# Fitting a minibinder to a bacterial MIP18 family-like protein

How does a small helical protein grip a surface where oily side chains sit beside acidic ones and exposed backbone? A site built largely from loops on a bacterial MIP18 family-like domain-containing protein poses this problem: covering nonpolar groups is generally favourable, but burying polar groups without a partner is costly.

Target sequence: METCLREEHCLEVLKTCYDPELPVNIVDLGLIYACRLTKRPEGGHEVLVQMTLTAPGCPMSDQLKREVEEKLMDLSGVHRARVELVFDPPWDTSRMTEAARLQLGLM

Starting binder: SSYTPAGRIARRLERVMENKPFSVEAVQRVARAAVREGLDRDFYEALEMLRRAGYAPILILVMEAALEKVRREVERERRGGGQ

The predicted pose of the binder on its target:
Amino acid sequence: METCLREEHCLEVLKTCYDPELPVNIVDLGLIYACRLTKRPEGGHEVLVQMTLTAPGCPMSDQLKREVEEKLMDLSGVHRARVELVFDPPWDTSRMTEAARLQLGLM
Amino acid sequence: SSYTPAGRIARRLERVMENKPFSVEAVQRVARAAVREGLDRDFYEALEMLRRAGYAPILILVMEAALEKVRREVERERRGGGQ
Repeated sequence: METCLREEHCLEVLKTCYDPELPVNIVDLGLIYACRLTKRPEGGHEVLVQMTLTAPGCPMSDQLKREVEEKLMDLSGVHRARVELVFDPPWDTSRMTEAARLQLGLM
Repeated sequence: SSYTPAGRIARRLERVMENKPFSVEAVQRVARAAVREGLDRDFYEALEMLRRAGYAPILILVMEAALEKVRREVERERRGGGQ
């Protein structure tokens, strides 16, 4: 049985990761700036996620980064997962999905 | 103790925020109690105290939105529902 890893599988995993402060997953908050999947010649995939935070300097940032990396590594076919924290452009509330806004009581 | 109403509200909000992630419903319950006691202004003062204490702007926005939502709900209840 052959596993066909795609970015949508990574996105599904990312939706299980939550912001350490807000009760919303990191995808719906708009924290994911890029998700790149690279197939390795040796087999398997490398996953690079560029992610931001709602506020720079969050002390829980390393813990969130590791959680994301670990969960992505649980996907079949992922050889390596790396999360890069980026702060340009700065995050703002316009990046949230409608679902996230409703969930936080923001309309 | 000589805590102000705004100080008490700020501590209640801080206790809600100690749960990670916090409950929006819990924030709304704090806001509802404040509104029903006529402490809307004290709630806004509590938000300023939390802002100065370093709470992220998005958290302050969520708490402010909760107050505004609850204020509309309580006003509707007192008038027997909006038209």

All structures and binding effects here are computed, not measured. Each variant makes several swaps in the template, meaning the best design so far. Residues belong to the binder unless labelled as the target's.

## K to E at position 20, P to M at 21, L to E at 61

Loop residue K20 forms a salt bridge with target E21, and P21 rests against target P23. In helix 4, L61 meets target L106. What's the verdict on these swaps?

Result: Unfavourable, with much weaker predicted binding. E20 and M21 make no lasting contact, E61 only grazes target T93 and L106, and F22 loses target E21 and L22. The new negative charges probably suit neither the acidic loop nor the oily patch. The template stays.

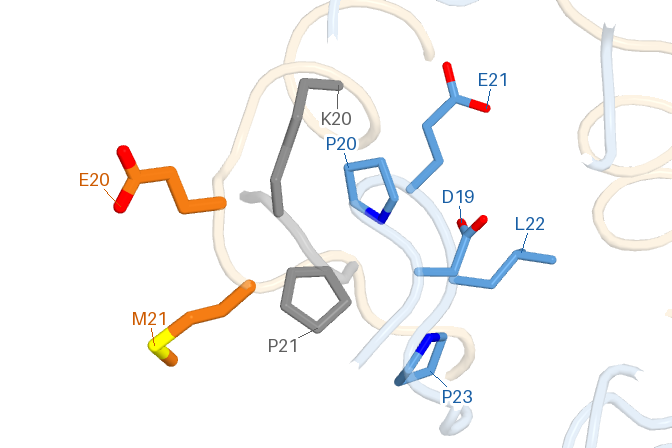
P to M at position 21 and K to E at 20 beside target E21 and P23, with old side chains gray, new ones orange and target residues blue. These views use one predicted model apiece and draw its polar contacts as dashes; the text follows the consensus of the predictions, so the two can differ.

## F to I at position 22, L to F at 50, G to R at 81

Loop residue F22 lies against target E21, L22 and P23. L50 in helix 3 and G81 in helix 4 have no regular target partner. Should this be considered a gain-of-binding variant?

Result: Yes, it is predicted to gain binding, and all three swaps enter the template. I22 keeps contact with target L22 and forms a backbone-to-backbone hydrogen bond with target E21, while F50 and R81 stay off the interface. The smaller side chain may let the backbones approach, although its effect is not isolated.

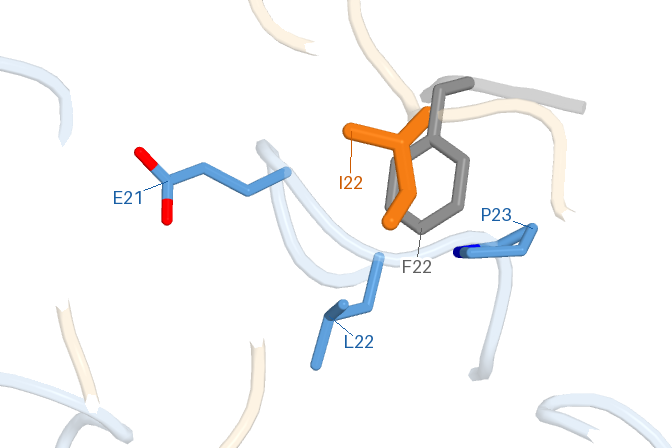
F to I at position 22, with target E21, L22 and P23.

## P to A at position 21, L to I at 59, L to V at 61

P21 now touches target L22 and P23. In helix 4, L59 skims target E21 and L22, and L61 meets target L106. How do these swaps affect recognition?

Result: Predicted recognition looks essentially the same, so the template stays. A21 and I59 both settle against target E21 and L22, but V61 scarcely reaches target L106 and the K20 salt bridge disappears. Gains and losses may cancel.

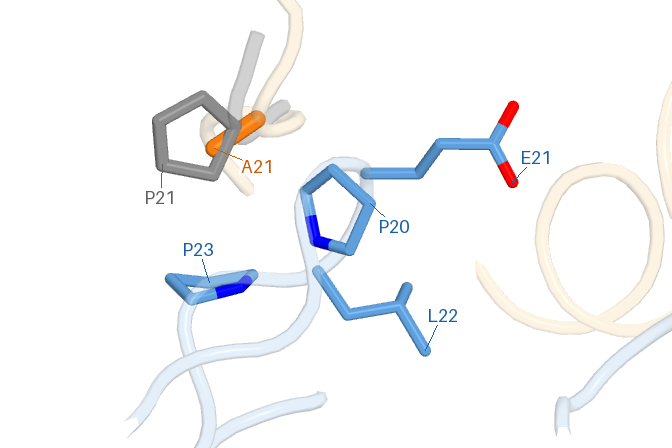
P to A at position 21, with target E21, L22 and P23.

## K to M at position 20, L to A at 59, V to W at 62

K20 pairs with target E21, L59 brushes target E21 and L22, and V62 in helix 4 contacts target L104. Is this variant predicted to improve on the template?

Result: Yes, an improvement, and all three swaps carry forward. In a shifted pose, W62 spans target L22, P23 and L104 and hydrogen-bonds to the backbone of target E21. M20 trades the salt bridge for contact with target Y18 and P20. A59 and M17 meet target E21, while I22 loses its backbone hydrogen bond.

Tryptophan's broad ring and NH donor plausibly suit this mix of oily side chains and open backbone, and the small A59 may make room. No swap can be credited alone.

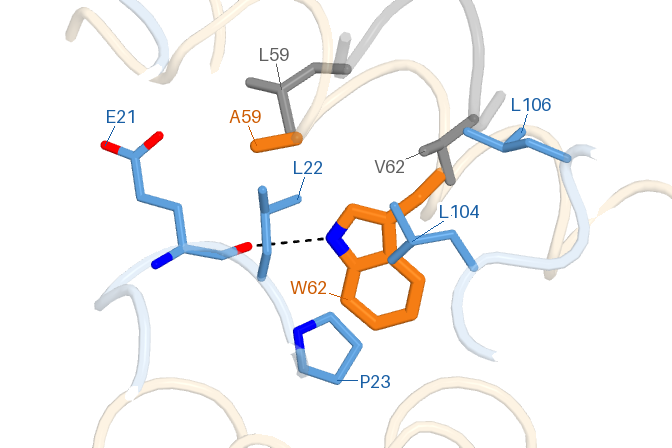
V to W at position 62 and L to A at 59, with target E21, L22, P23 and L104.

## Q to E at position 28, A to S at 56, A to L at 65

Q28 in helix 2 is off the interface. The loop backbone at A56 hydrogen-bonds to target E21, and A65 in helix 4 grazes target L104, G105 and L106. Is binding up, down or flat?

Result: Sharply down in the prediction, so the template stays. No reliable pose emerges, leaving no contacts to explain the loss.

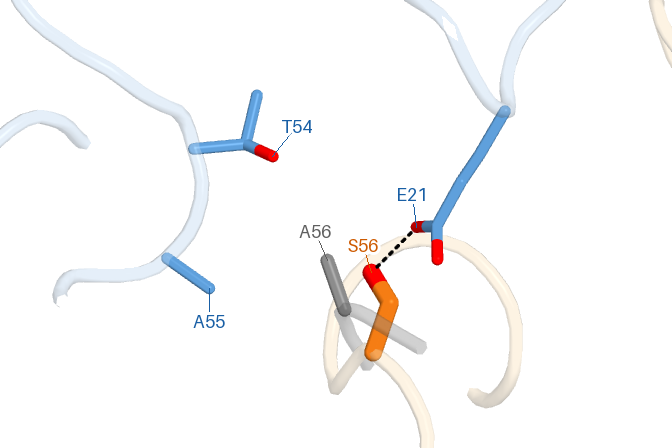
A to S at position 56, with target E21, T54 and A55.

## M to P at position 20, A to S at 56, A to L at 65

M20 lies against target Y18 and P20, A56 bonds to target E21, and A65 skims target L104 to L106. How does this variant's affinity compare with the template's?

Result: It is predicted to fall far short and is dropped. Its placement is uncertain, but suspicion falls on the recurring S56 and L65.

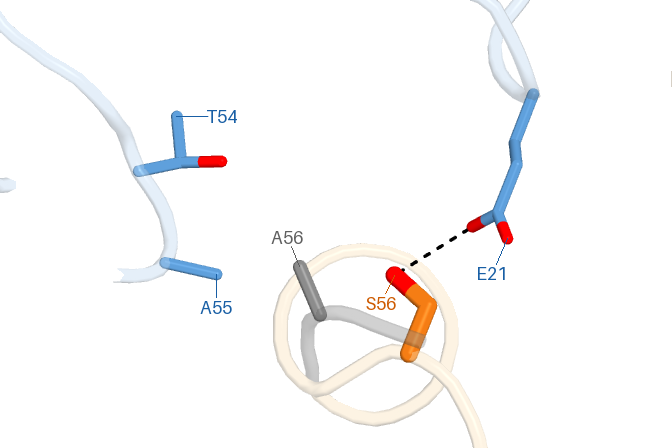
A to S at position 56, near target E21, T54 and A55.

## A to I at position 31, A to S at 56, A to L at 65

A31 in helix 2 has no lasting target contact, whereas A56 bonds to target E21 and A65 borders target L104 to L106. What's the verdict?

Result: Unfavourable, with far weaker computed binding, and the template stands. S56 hydrogen-bonds to target E21 and L65 reaches target T93 and L106, but the pose shifts and M20 loses target Y18 and P20. I31 stays off the interface. Losses alongside three different companion swaps suggest that S56, L65 or both disturb the fit.

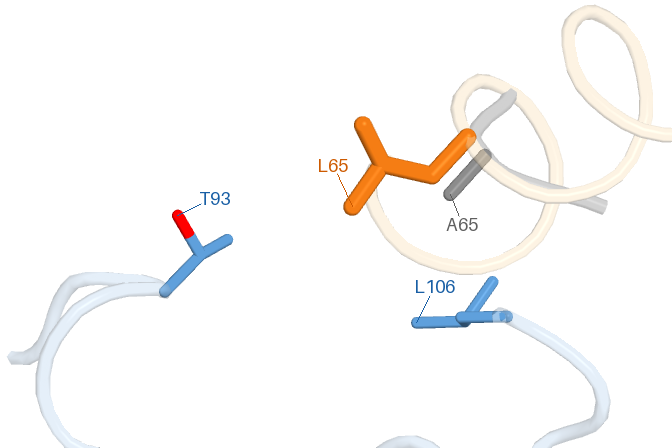
A to L at position 65 near target T93 and L106, with the old binder laid onto the new pose.

## M to P at position 20, R to E at 41, W to Y at 62

M20 touches target Y18 and P20, and R41 in helix 3 is off the interface. W62 engages target E21, L22, P23 and L104. Does this variant gain binding?

Result: No, it loses heavily in the prediction and is set aside without a dependable pose. Proline may constrain the loop, and tyrosine may not reproduce tryptophan's reach.

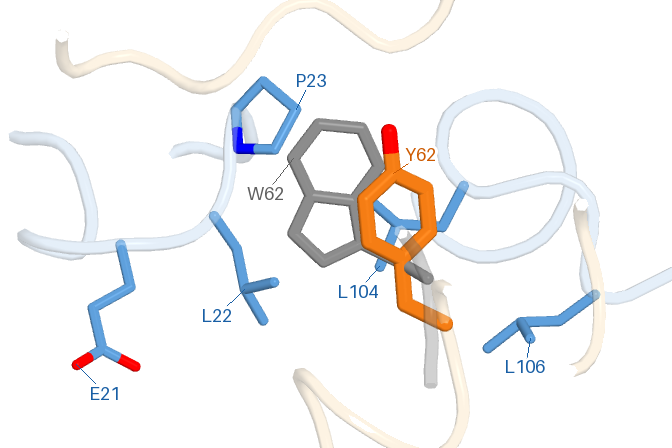
W to Y at position 62, with target E21, L22, P23 and L104.

## I to F at position 22, A to E at 56, I to T at 58

I22 covers target E21 to P23, and A56 bonds to target E21. I58 in helix 4 nestles among target L22, T54 and W91. What happens to recognition?

Result: Predicted recognition suffers badly, and the template is kept. The pose is unresolved, though E56 could repel target E21 and T58 offers less nonpolar surface.

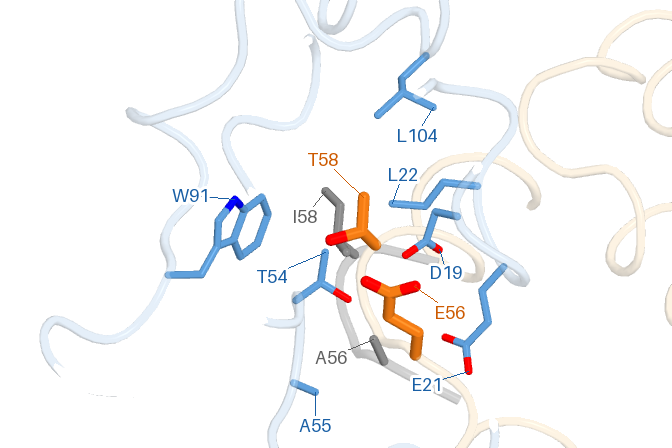
I to T at position 58 and A to E at 56 near target E21, L22 and W91, with the variant laid onto the template's pose.

## M to K at position 20, I to H at 58, A to G at 59

M20 meets target Y18 and P20, I58 contacts target L22, T54 and W91, and A59 touches target E21. Is an improvement predicted?

Result: No, a large step backward, so the template stays. H58 keeps those neighbours and hydrogen-bonds to target D19. The pose shifts, K20 touches target E21 without a salt bridge, G59 merely brushes target L22, and P21 loses target Y18. Burying histidine or loosening the helix with glycine may cost more than the new contacts repay.

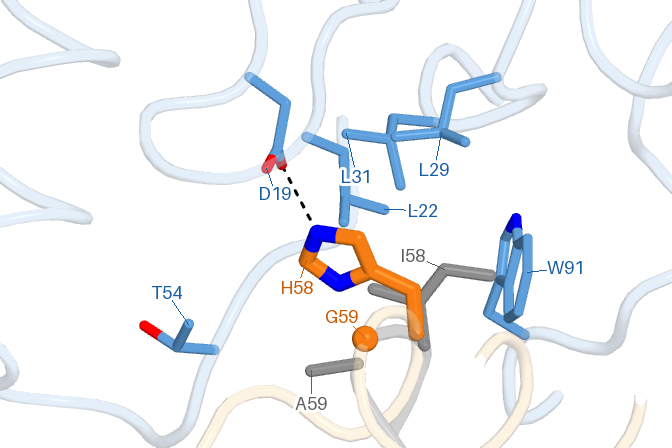
I to H at position 58 and A to G at 59 near target D19, L22 and W91, with the old binder laid onto the new pose.

## M to H at position 17, V to L at 24, P to I at 57

M17 in helix 1 touches target E21, V24 in helix 2 meets target P23, and P57 in helix 4 grazes target A55. Up, down or flat?

Result: Predicted binding is far down, and the variant is dropped. Without a trustworthy pose, the cause remains open.

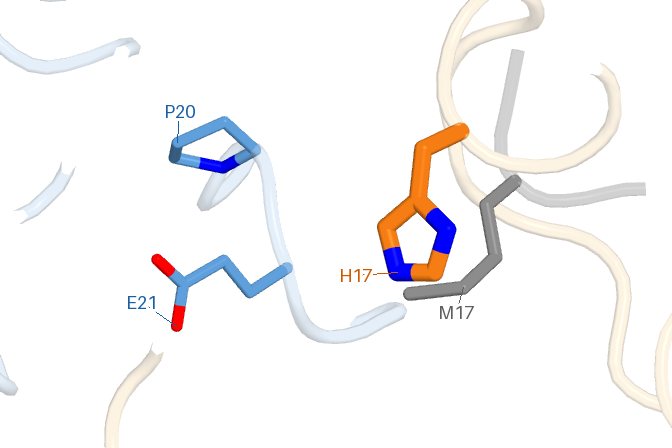
M to H at position 17, with target P20 and E21.

## Y to M at position 55, A to D at 59, L to Y at 61

Loop residue Y55 and helical A59 both touch target E21, and L61 meets target L106. How does affinity compare after these swaps?

Result: Computed affinity falls well short of the template's, which is retained. The variant cannot be placed reliably, but D59 would plausibly set one acid against another.

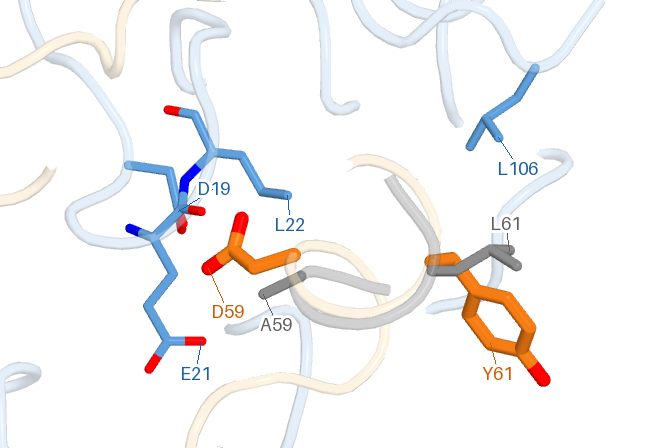
L to Y at position 61 and A to D at 59 near target E21 and L106, with the variant laid onto the template's pose.

## M to H at position 17, M to Y at 20, A to S at 56

M17 and the A56 backbone engage target E21, while M20 covers target Y18 and P20. What's the verdict here?

Result: Unfavourable, with weaker predicted binding, so the template stays. Y20 adds hydrogen bonds to target E67 and the backbone of target Y18, and S56 bonds to target E21 and T54. H17 only skims target P20 and E21. The added contacts do not explain the decline; perhaps they fail to repay the cost of stripping water from polar groups.

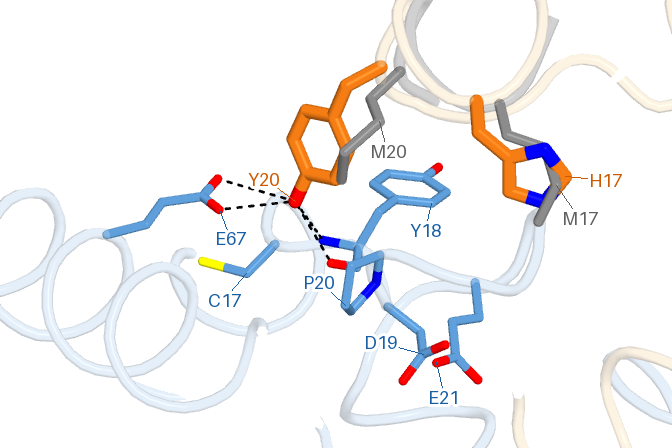
M to Y at position 20 and M to H at 17, with target Y18, P20, E21 and E67.

## P to S at position 57, W to H at 62, A to V at 65

P57 brushes target A55, W62 bridges target E21 to P23 and L104, and A65 skims target L104 to L106. Is this a gain-of-binding variant?

Result: No, a large loss is predicted, with no convincing pose, and the swaps are discarded. Histidine can donate a hydrogen bond but may be too small and polar to replace tryptophan.

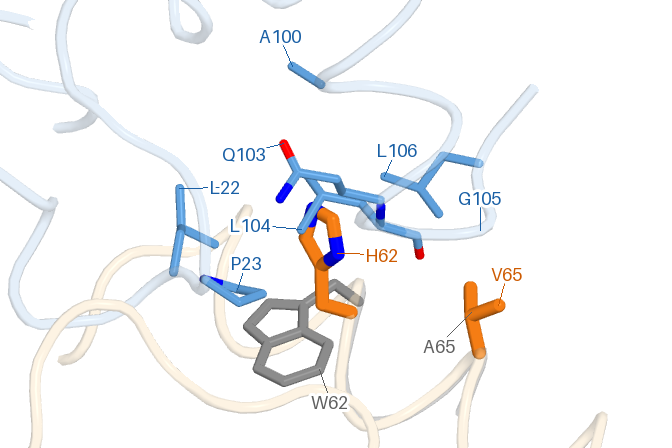
W to H at position 62 and A to V at 65 near target L22, P23 and L104, with the variant laid onto the template's pose.

## A to Y at position 56, W to Y at 62, A to R at 65

A56 and W62 both hydrogen-bond to target E21, and A65 borders target L104 to L106. How does recognition respond?

Result: Modelled recognition suffers greatly, and the template stands. The binding geometry is uncertain, but bulky replacements for both alanines could crowd the interface, on top of any cost of losing tryptophan.

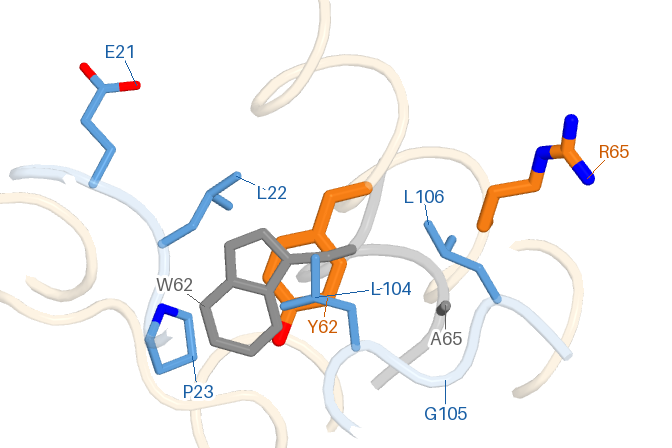
W to Y at position 62 and A to R at 65, with target E21, L22, L104 and L106.

## A to S at position 6, M to K at 20, W to Y at 62

A6 in helix 1 is off the interface. M20 contacts target Y18 and P20, and W62 engages target E21 to P23 and L104. Is this predicted to improve on the template?

Result: No, it is a long step backward, lacks a credible pose and is dropped. K20 was compatible with earlier templates, which hints at Y62 without isolating it.

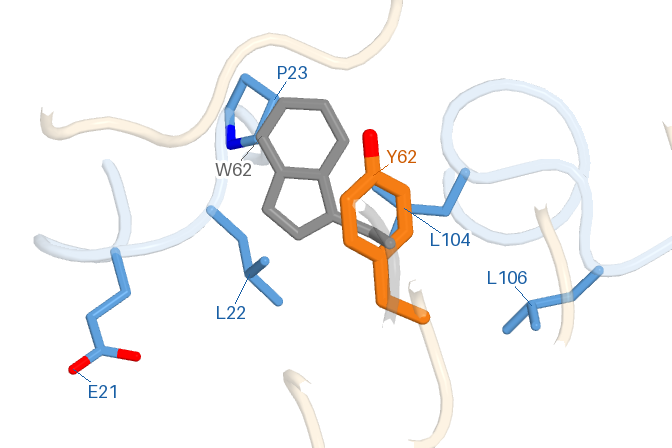
W to Y at position 62, beside target E21, L22, P23 and L104.

## P to F at position 21, I to M at 58, W to I at 62

P21 rests on target Y18, and I58 on target L22, T54 and W91. W62 links target E21 to P23 with target L104. Is binding up, down or flat?

Result: Steeply down in the prediction, with no settled pose, so the template stays. All three replacements are nonpolar, suggesting that shape, and perhaps tryptophan's hydrogen bond, matters beyond oiliness.

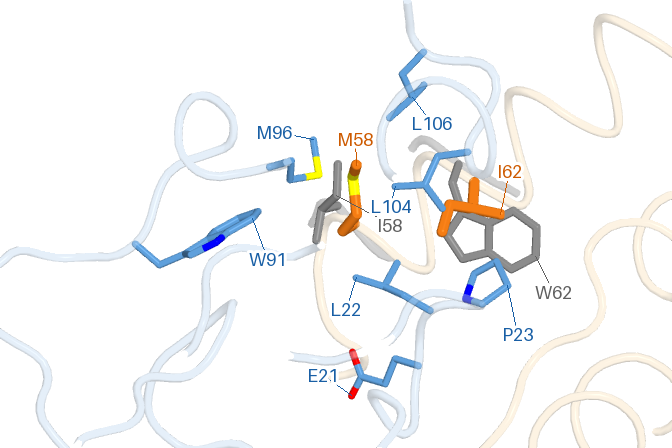
I to M at position 58 and W to I at 62 near target L22, W91 and L104, with the variant laid onto the template's pose.

## What this target wants from a binder

The best design overall has a confidently predicted interface and differs from the start by M20, I22, F50, A59, W62 and R81.

Final binder: SSYTPAGRIARRLERVMENMPISVEAVQRVARAAVREGLDRDFYEALEMFRRAGYAPIAILWMEAALEKVRREVERERRGRGQ

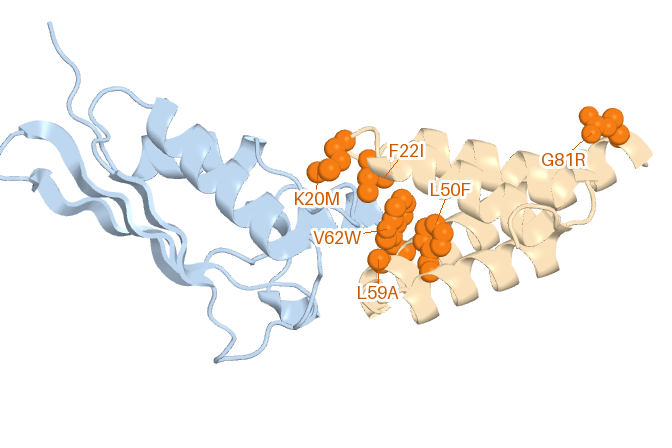
The final complex, with the target pale blue, the binder pale orange and side chains that differ from the start as orange spheres.

The predictions favour a largely nonpolar face with a few well-placed hydrogen bonds. On helix 4, they favour tryptophan at 62, spanning target L22, P23 and L104 while bonding to the backbone of target E21. Aliphatic I58 meets target L22, T54 and W91, and L61 covers target L106.

In the binder's loop, nonpolar M20, P21 and I22 follow the target from Y18 to P23, with V24 alongside. M17, Y55, small A59 and the A56 backbone surround target E21 without needing a salt bridge.

The predictions disfavour variants that replace W62, enlarge A56 or A65, make position 58 polar, or put acids at 20, 56, 59 or 61. Because the swaps come in groups, each of these preferences is an inference. Extra hydrogen bonds alone do not ensure better predicted binding.